# Mutating a minibinder against ycf83

The target is the uncharacterized protein ycf83 from Pyropia yezoensis.

Target sequence: MEGNMGFITITKPALKQIAILKNDHENDVHLRIGVRQGGCSGMSYSMNFEHVDKLKDTDERLRLDNFSVVCDPKSLLYLYGLSLDFSSELIGGGFQFSNPNASQTCGCGKSFSG

Starting binder sequence: SRELRLLLEITRLMERMAARPEEASDADKRRLIRLLRQLAPEGVFAGLERAIEREDFEKIREIARYFRRIYEKMNQ

Modelled complex:
């Protein structure tokens, strides 16, 4: 079953992979999804596990069984309509960020940190 | 802050356009697009700009509710 955080969609494969990655971390973490300045279009996507003490009252949360995915309100503004997916293919696989509401003229790559 | 004022102005304009579609002018559309481009780099809101040009007021209403929610979170 896919998850939704506002108008951001996280597909079932992505949720499964996030849960797998969570198992390599301490129990007191959440996954922060956001944007930062950089890349060819001026914005890039980010994903980081961080300690739950970093949670802000203004963050949006998607609560899962034993942890949360969170996003700050400014990032939520830029990520309207984002779909986060995951592919296990050996070439071209990994987390895949797709946003039909953003321009395709930028060949901006994805980024992942954490 | 400037960013918060921009977000509020954009949200109000979208809410007005969605509430009274027959009164939405070309000047309103141009102003909305100009404000969006002040808020974020060009291309970030390309889908919303398309909705404005196509007068997709249901989409504009949906996005306005989302921007309103975000504004309220940021303004606390």
């Amino acid at each position: 079953m896919e998850g939704n955080m506002g108008f951001i969609t996280i597909t079932k494969p992505a949720l499964k992979q996030i849960a797998i990655l969570k198992n390599d971390h301490e129990n007191d973490v959440h996954l922060r999804i956001g944007v930062r300045q950089g890349g060819c279009s001026g914005m890039s996507y980010s994903m980081n596990f961080e300690h739950v003490d970093k949670l802000k009252d203004t963050d949006e949360r998607l609560r899962l069984d034993n942890f949360s995915v969170v996003c700050d309100p400014k990032s939520l503004l830029y990520l309207y309509g984002l779909s986060l997916d995951f592919s296990s293919e050996l070439i071209g696989g990994g987390f895949q960020f797709s946003n039909p509401n953003a321009s395709q003229t930028c060949g901006c790559g994805k980024s992942f940190s954490g | 802050s400037r960013e918060l004022r921009l977000l509020l102005e954009i949200t109000r304009l979208m809410e007005r356009m969605a509430a009274r579609p027959e009164e939405a002018s070309d000047a309103d559309k141009r102003r909305l697009i100009r404000l969006l481009r002040q808020l974020a780099p060009e291309g970030v809101f390309a889908g919303l700009e398309r909705a404005i040009e196509r007068e997709d007021f249901e989409k504009i209403r949906e996005i306005a509710r989302y921007f309103r929610r975000i504004y309220e979170k940021m303004n606390q």

All structures and effects on binding here are computational predictions, not measurements.

## The surface around target L77

Problem: What is the predicted effect of the binder mutation R2E on binding?

Solution: Neutral. Position 2, in binder helix 1, has no stable contact with the target as either arginine or glutamate, which may be why reversing its charge matters little. The starting design remains the reference, the best design so far, on which each step is built.

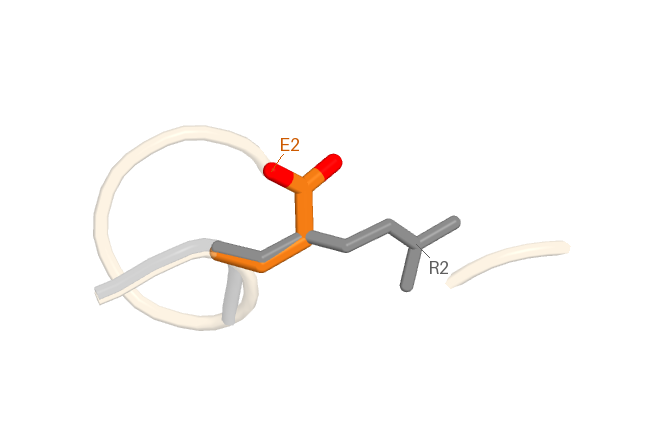
R2E, with the old side chain in gray and the new in orange; target residues, blue in the close-ups, are too distant to appear here. Each close-up shows one of several predicted models, with close polar atoms joined by dashes; the text follows the consensus of the predictions, so the two can differ.

Problem: Say we engineer F45L into the binder. Is the prediction a gain, a loss or no real change?

Solution: No real change. In the loop before binder helix 3, F45 rests against target L77, whereas the smaller leucine only grazes target L77 and N101. Binder L39, P41 and R69 also lose contacts, at no evident net cost.

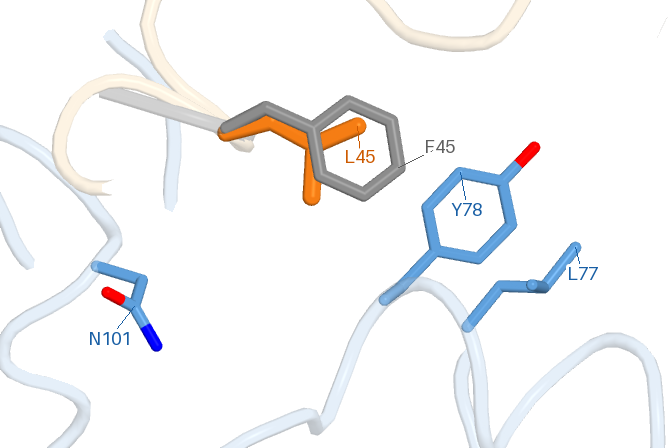
F45L beside target L77, Y78 and N101.

Problem: How would you summarise the modelled consequence of R2E+P41R+R61E+E62R?

Solution: Reduced binding. In binder helix 4, E62 lies against target F7 and hydrogen bonds to target Y80; arginine loses that bond and hardly reaches F7. Loop position 41 trades target M43 for G114, while positions 2 and 61 stay out of contact. The binder also loses packing against target L77 and Y78. These losses may outweigh the loop's new backbone hydrogen bonds, but no single mutation can be blamed.

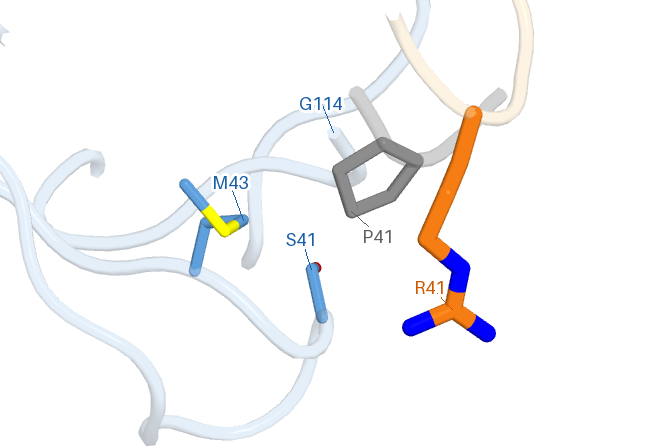
P41R with target S41, M43 and G114.

Problem: Is the F67L variant expected to hold onto the target as well as the reference?

Solution: No, it is predicted to hold on less well. F67, in binder helix 4, sits against target L77, which leucine scarcely reaches. Both side chains are hydrophobic, so the ring's size and shape probably matter here.

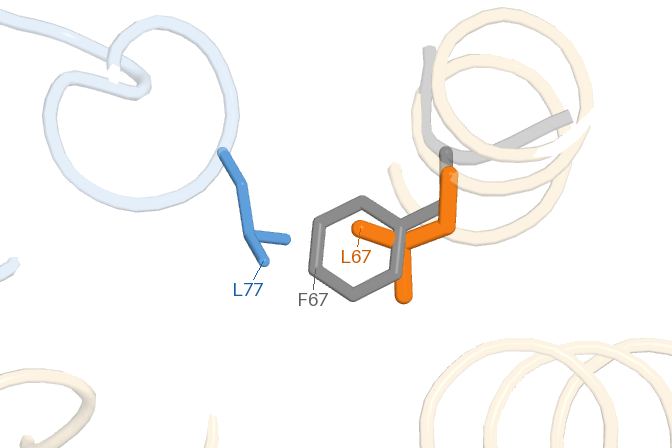
F67L next to target L77.

Problem: What is the computed effect of R2E+A24V+I70V+E72R on binding?

Solution: Neutral. Of these positions, only 70, in helix 4, steadily touches the target. Isoleucine meets target P73, L76 and L77, and the shorter valine gives up L76. Binder K73 picks up that contact, perhaps compensating. These mutations are not carried forward.

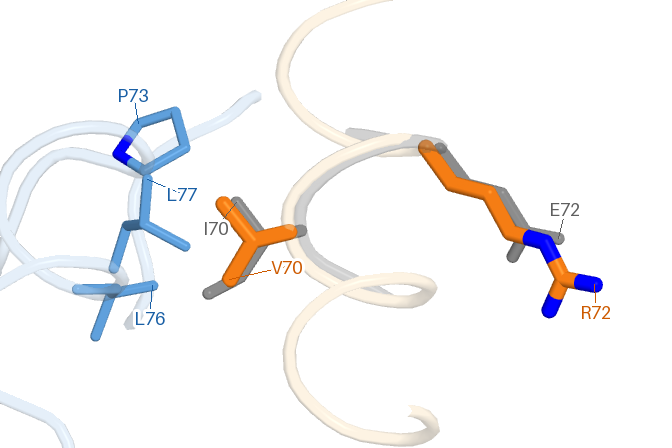
I70V and E72R with target P73, L76 and L77.

Problem: Suppose the binder carries L39W+P41W+F45Q+E62W. Should we expect a gain, a loss or no real change?

Solution: A large predicted loss. In the reference, binder L39 and F45 touch target L77, binder P41 meets target M43, and binder E62 engages target F7 and Y80. The variant cannot be placed reliably on the target, so its contacts are unknown. Three bulky tryptophans and a polar replacement for phenylalanine may spoil the fit.

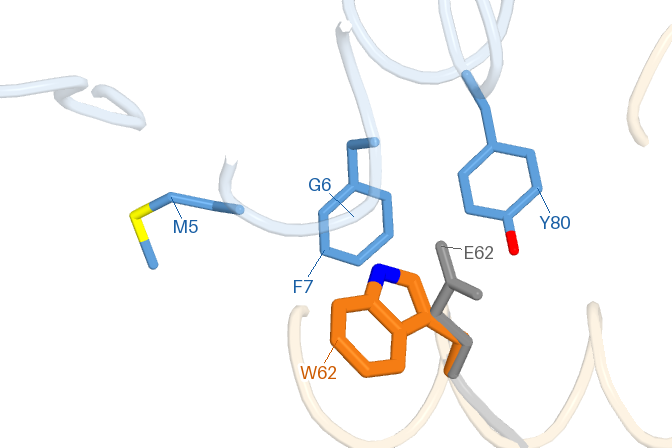
E62W with target M5, G6, F7 and Y80, the old binder overlaid on the new pose.

## Target Y80 and the loop around N101

Problem: What, in short, does V44S+A46L+G47E+I63Y do to predicted binding?

Solution: It enhances it, and this variant becomes the reference. In binder helix 3, A46 and G47 offer only backbone hydrogen bonds to target N101. Leucine adds packing against target N101, A102 and S103, and glutamate against target P100 and N101. In helix 4, tyrosine keeps the isoleucine's contact with target Y80 and also hydrogen bonds to N101, as the backbone of binder L48 now does. Serine at loop position 44 only brushes target Y78, where valine nestles. Fuller engagement of N101, whose amide can both donate and accept hydrogen bonds, plausibly explains the gain, though this step isolates no mutation.

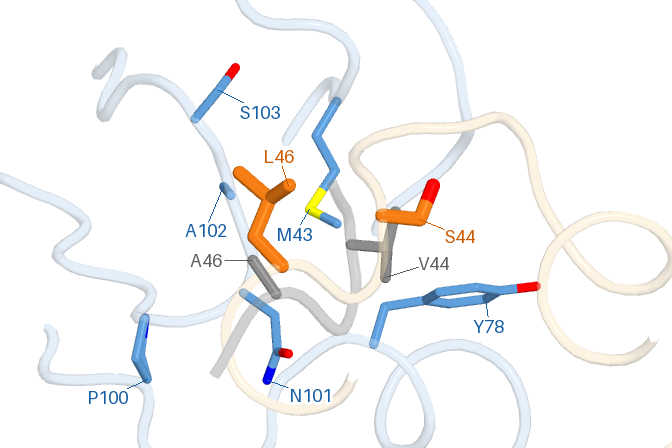
A46L and V44S with target M43, Y78 and P100 to S103.

Problem: With Y63M, does the modelled binder still hold on as well as before?

Solution: No, its predicted hold is far weaker. Methionine preserves the contact with target Y80 but loses the tyrosine's packing and hydrogen bond with target N101. Binder L46 also loses part of its contact with N101. Hydrophobic contact alone seems insufficient at 63, where a rigid ring tipped with a hydroxyl can link both target residues.

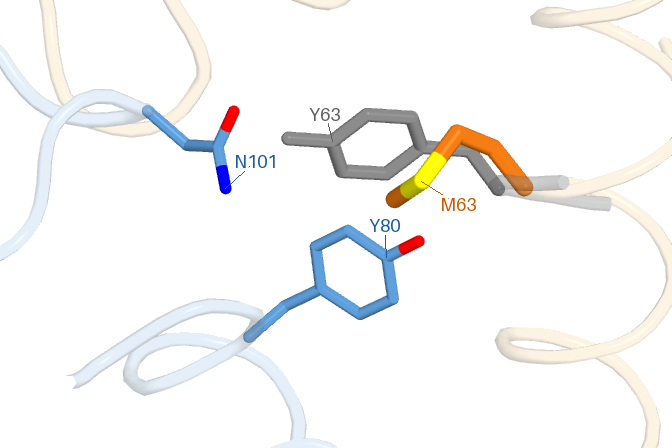
Y63M with target Y80 and N101.

Problem: Which word describes the predicted effect of L46S on binding?

Solution: Neutral. In helix 3, serine gives up the leucine's packing along target N101 to S103, but keeps the backbone hydrogen bonds and adds its own to the backbone of target P100 and N101. Polar contacts apparently can stand in for packing here. The reference keeps L46.

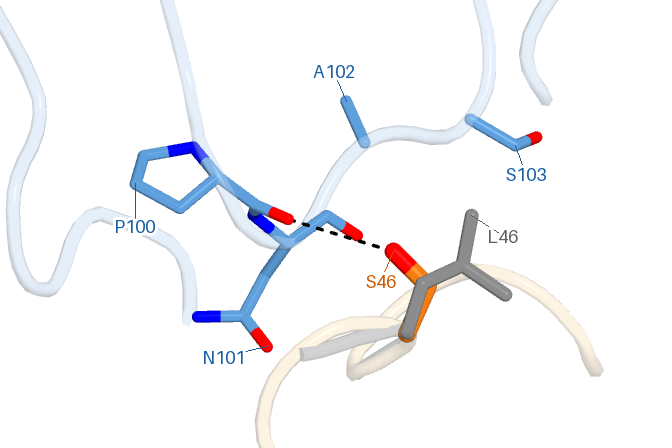
L46S beside target P100, N101, A102 and S103.

Problem: Say we introduce S44I+Y63M+Y66M+K73H. Gain, loss or no real change in computed binding?

Solution: A large loss. Besides altering the lightly engaged loop position 44, this step replaces three interface residues of helix 4. In the reference, binder Y63 links target Y80 and N101, binder Y66 lies against target F7, L76 and Y80, and binder K73 forms a salt bridge with target E60. No trustworthy arrangement emerges for the variant. Since Y63M is very costly alone, the share of the other mutations is unclear.

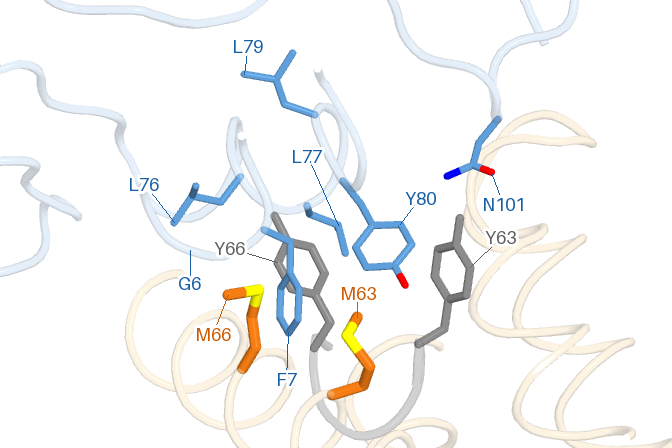
Y66M and Y63M with target residues including F7, L76, Y80 and N101.

Problem: How would you sum up the predicted consequence of P41G+E47D?

Solution: Enhanced binding, and both mutations join the reference. Glycine at loop position 41 gives up the proline's contact with target Q37. Aspartate at 47 keeps the glutamate's contacts with target P100 and N101, and a hydrogen bond appears between its backbone and that of P100. The shorter side chain may seat helix 3 better, or glycine may relax the loop; the step does not separate the two.

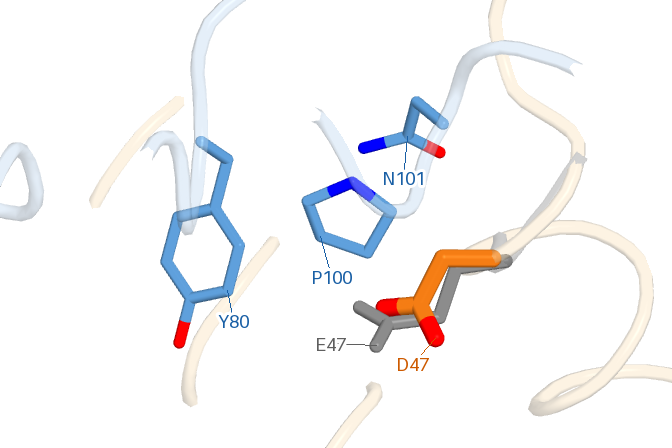
E47D with target Y80, P100 and N101.

Problem: Is the Y63V variant predicted to grip the target as well as the reference does?

Solution: No, far less well. Valine touches target F7 and Y80 but has no hydroxyl to bond with target N101. The binder's S44 and F45 also lose their packing against target Y78. As with methionine, the missing link to N101 is a likely cause.

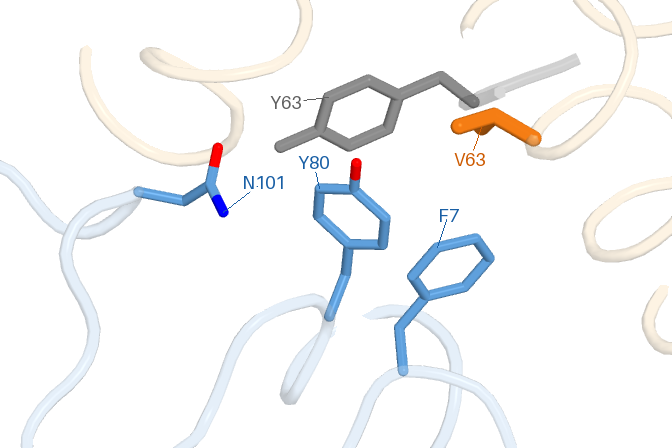
Y63V with target F7, Y80 and N101.

Problem: What is the modelled effect of L46A+D47G on binding?

Solution: Negative, and strongly so. Both helix 3 positions return to their starting residues. They bond to the backbone of target N101 but no longer pack against that residue, position 47 loses target P100, and binder L48 loses its hydrogen bond to N101. Because the small serine is tolerated at 46, suspicion falls on glycine at 47. However, alanine lacks the serine's hydroxyl and may contribute too.

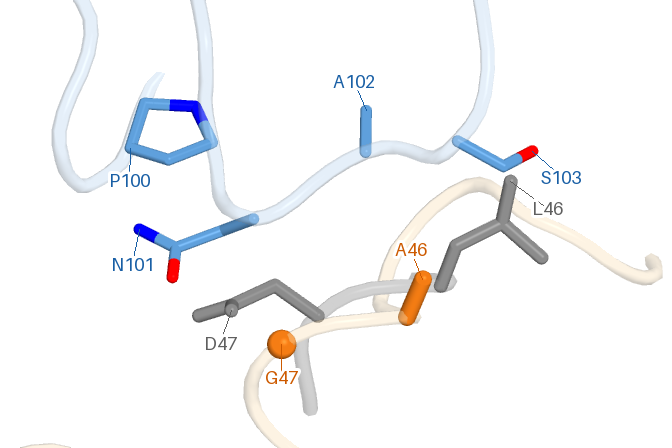
L46A and D47G beside target P100 to S103.

Problem: If the binder takes S44V+L46A+D47G+Y63I, is the forecast a gain, a loss or no real change?

Solution: A large predicted loss. All four positions revert to their starting residues. Valine at 44 loses the hydrogen bond that serine makes to target Q37 in the current reference. Positions 46 and 47 retain only backbone bonds to target N101, and isoleucine at 63 touches target Y80 without bonding to N101. This again suggests that the network around N101 matters.

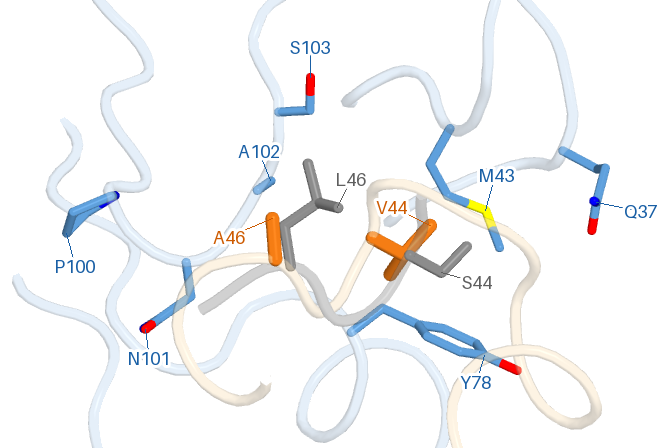
L46A and S44V with target Q37, M43, Y78 and P100 to S103.

## Target Q37, Y78 and the neighbouring loop

Problem: In brief, what is the expected consequence of A40H+S44Q?

Solution: Reduced binding. A40, at the end of binder helix 2, and S44, in the following loop, each hydrogen bond to target Q37 and lean on target Y78. Histidine contacts target Q37, M43 and Y78 and bonds to Y78, while glutamine reaches target Y78, F112 and G114. The larger residues touch more of the target but lose the hydrogen bonds to Q37, so small side chains may suit this corner better.

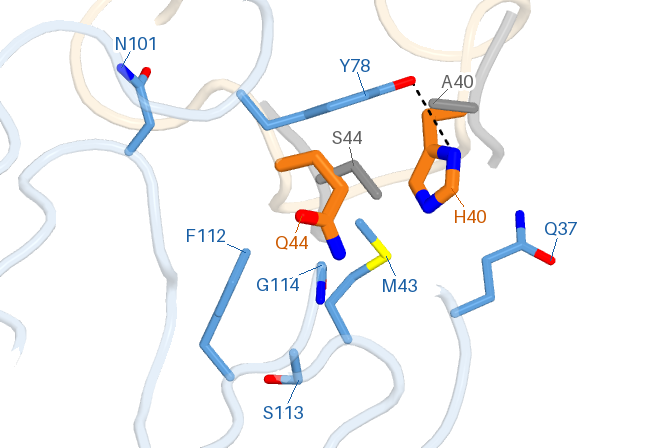
S44Q and A40H with target residues including Q37, M43, Y78, F112 and G114.

Problem: Does the A40G variant, as modelled, hold onto the target as well as before?

Solution: Yes, and slightly better, so it becomes the reference. Glycine keeps the backbone hydrogen bond to target Q37 and drops the alanine's contact with target Y78. The contacts do not explain the small gain, though extra backbone freedom at the end of helix 2 is a possibility.

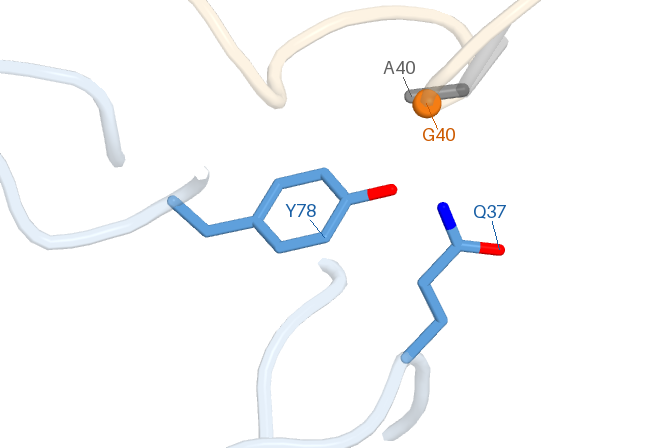
A40G with target Q37 and Y78.

Problem: How is I10A+L46D+D47E+M74L predicted to affect binding?

Solution: Neutrally. Position 10, in helix 1, has no stable target contact before or after. Aspartate at 46 preserves the leucine's contacts with target N101, and glutamate at 47 keeps the backbone bonds to target P100 and N101 while losing packing against N101. Leucine at 74 meets target P73 as methionine does. The main interactions survive, which fits the outcome, and the reference is unchanged.

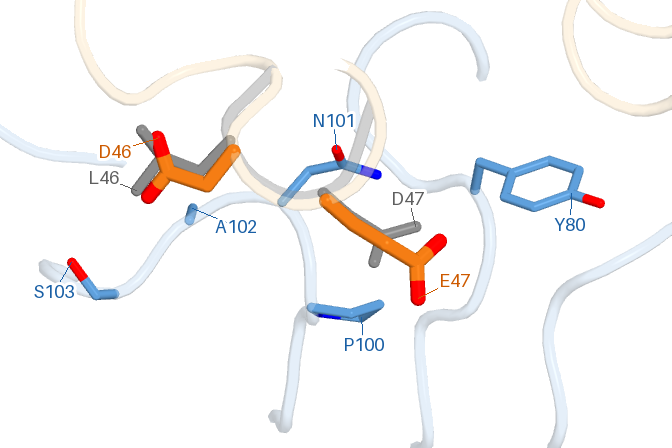
L46D and D47E with target Y80 and P100 to S103.

## The interface as a whole

The best design is the starting binder with A40G+P41G+V44S+A46L+G47D+I63Y. Its predicted binding is far better than that of the start, and its interface is modelled with confidence.

Final binder sequence: SRELRLLLEITRLMERMAARPEEASDADKRRLIRLLRQLGGEGSFLDLERAIEREDFEKIREYARYFRRIYEKMNQ

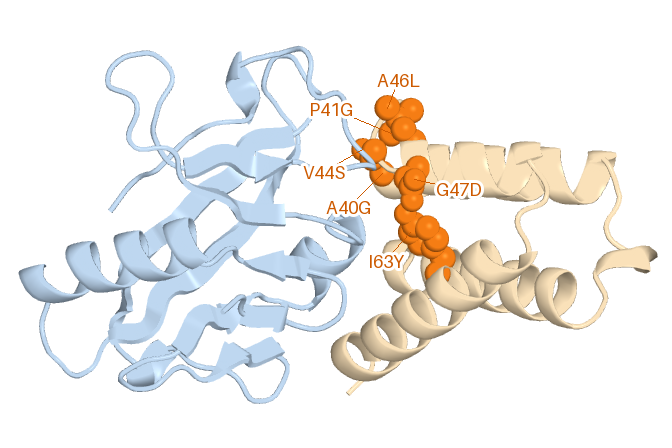
The final complex, with the target in pale blue, the binder in pale orange and side chains that differ from the start as orange spheres.

The predictions favor a binder that surrounds target N101 with hydrogen bonds. Tyrosine is preferred at binder position 63, where it links target Y80 to N101. The backbone of binder residues 46 to 48 supplies further bonds. Position 46 accepts leucine, serine or, alongside other mutations, aspartate, while the better designs carry aspartate or glutamate at 47.

They also favor hydrophobic cover for the target helix from P73 to Y78, with phenylalanine preferred over leucine at binder position 67. Binder Y66, I70 and M74 add to that cover, and binder R69 and K73 form salt bridges with target E60, though none of these is tested alone. Near target Q37 and Y78, the favored design has small residues: glycine at 40 and 41, and serine at 44.

The predictions argue against methionine or valine at 63, alanine at 46 paired with glycine at 47, and the combinations tried that put bulky residues into binder positions 39 to 44. In these models, touching more of the target does not by itself make a better binder.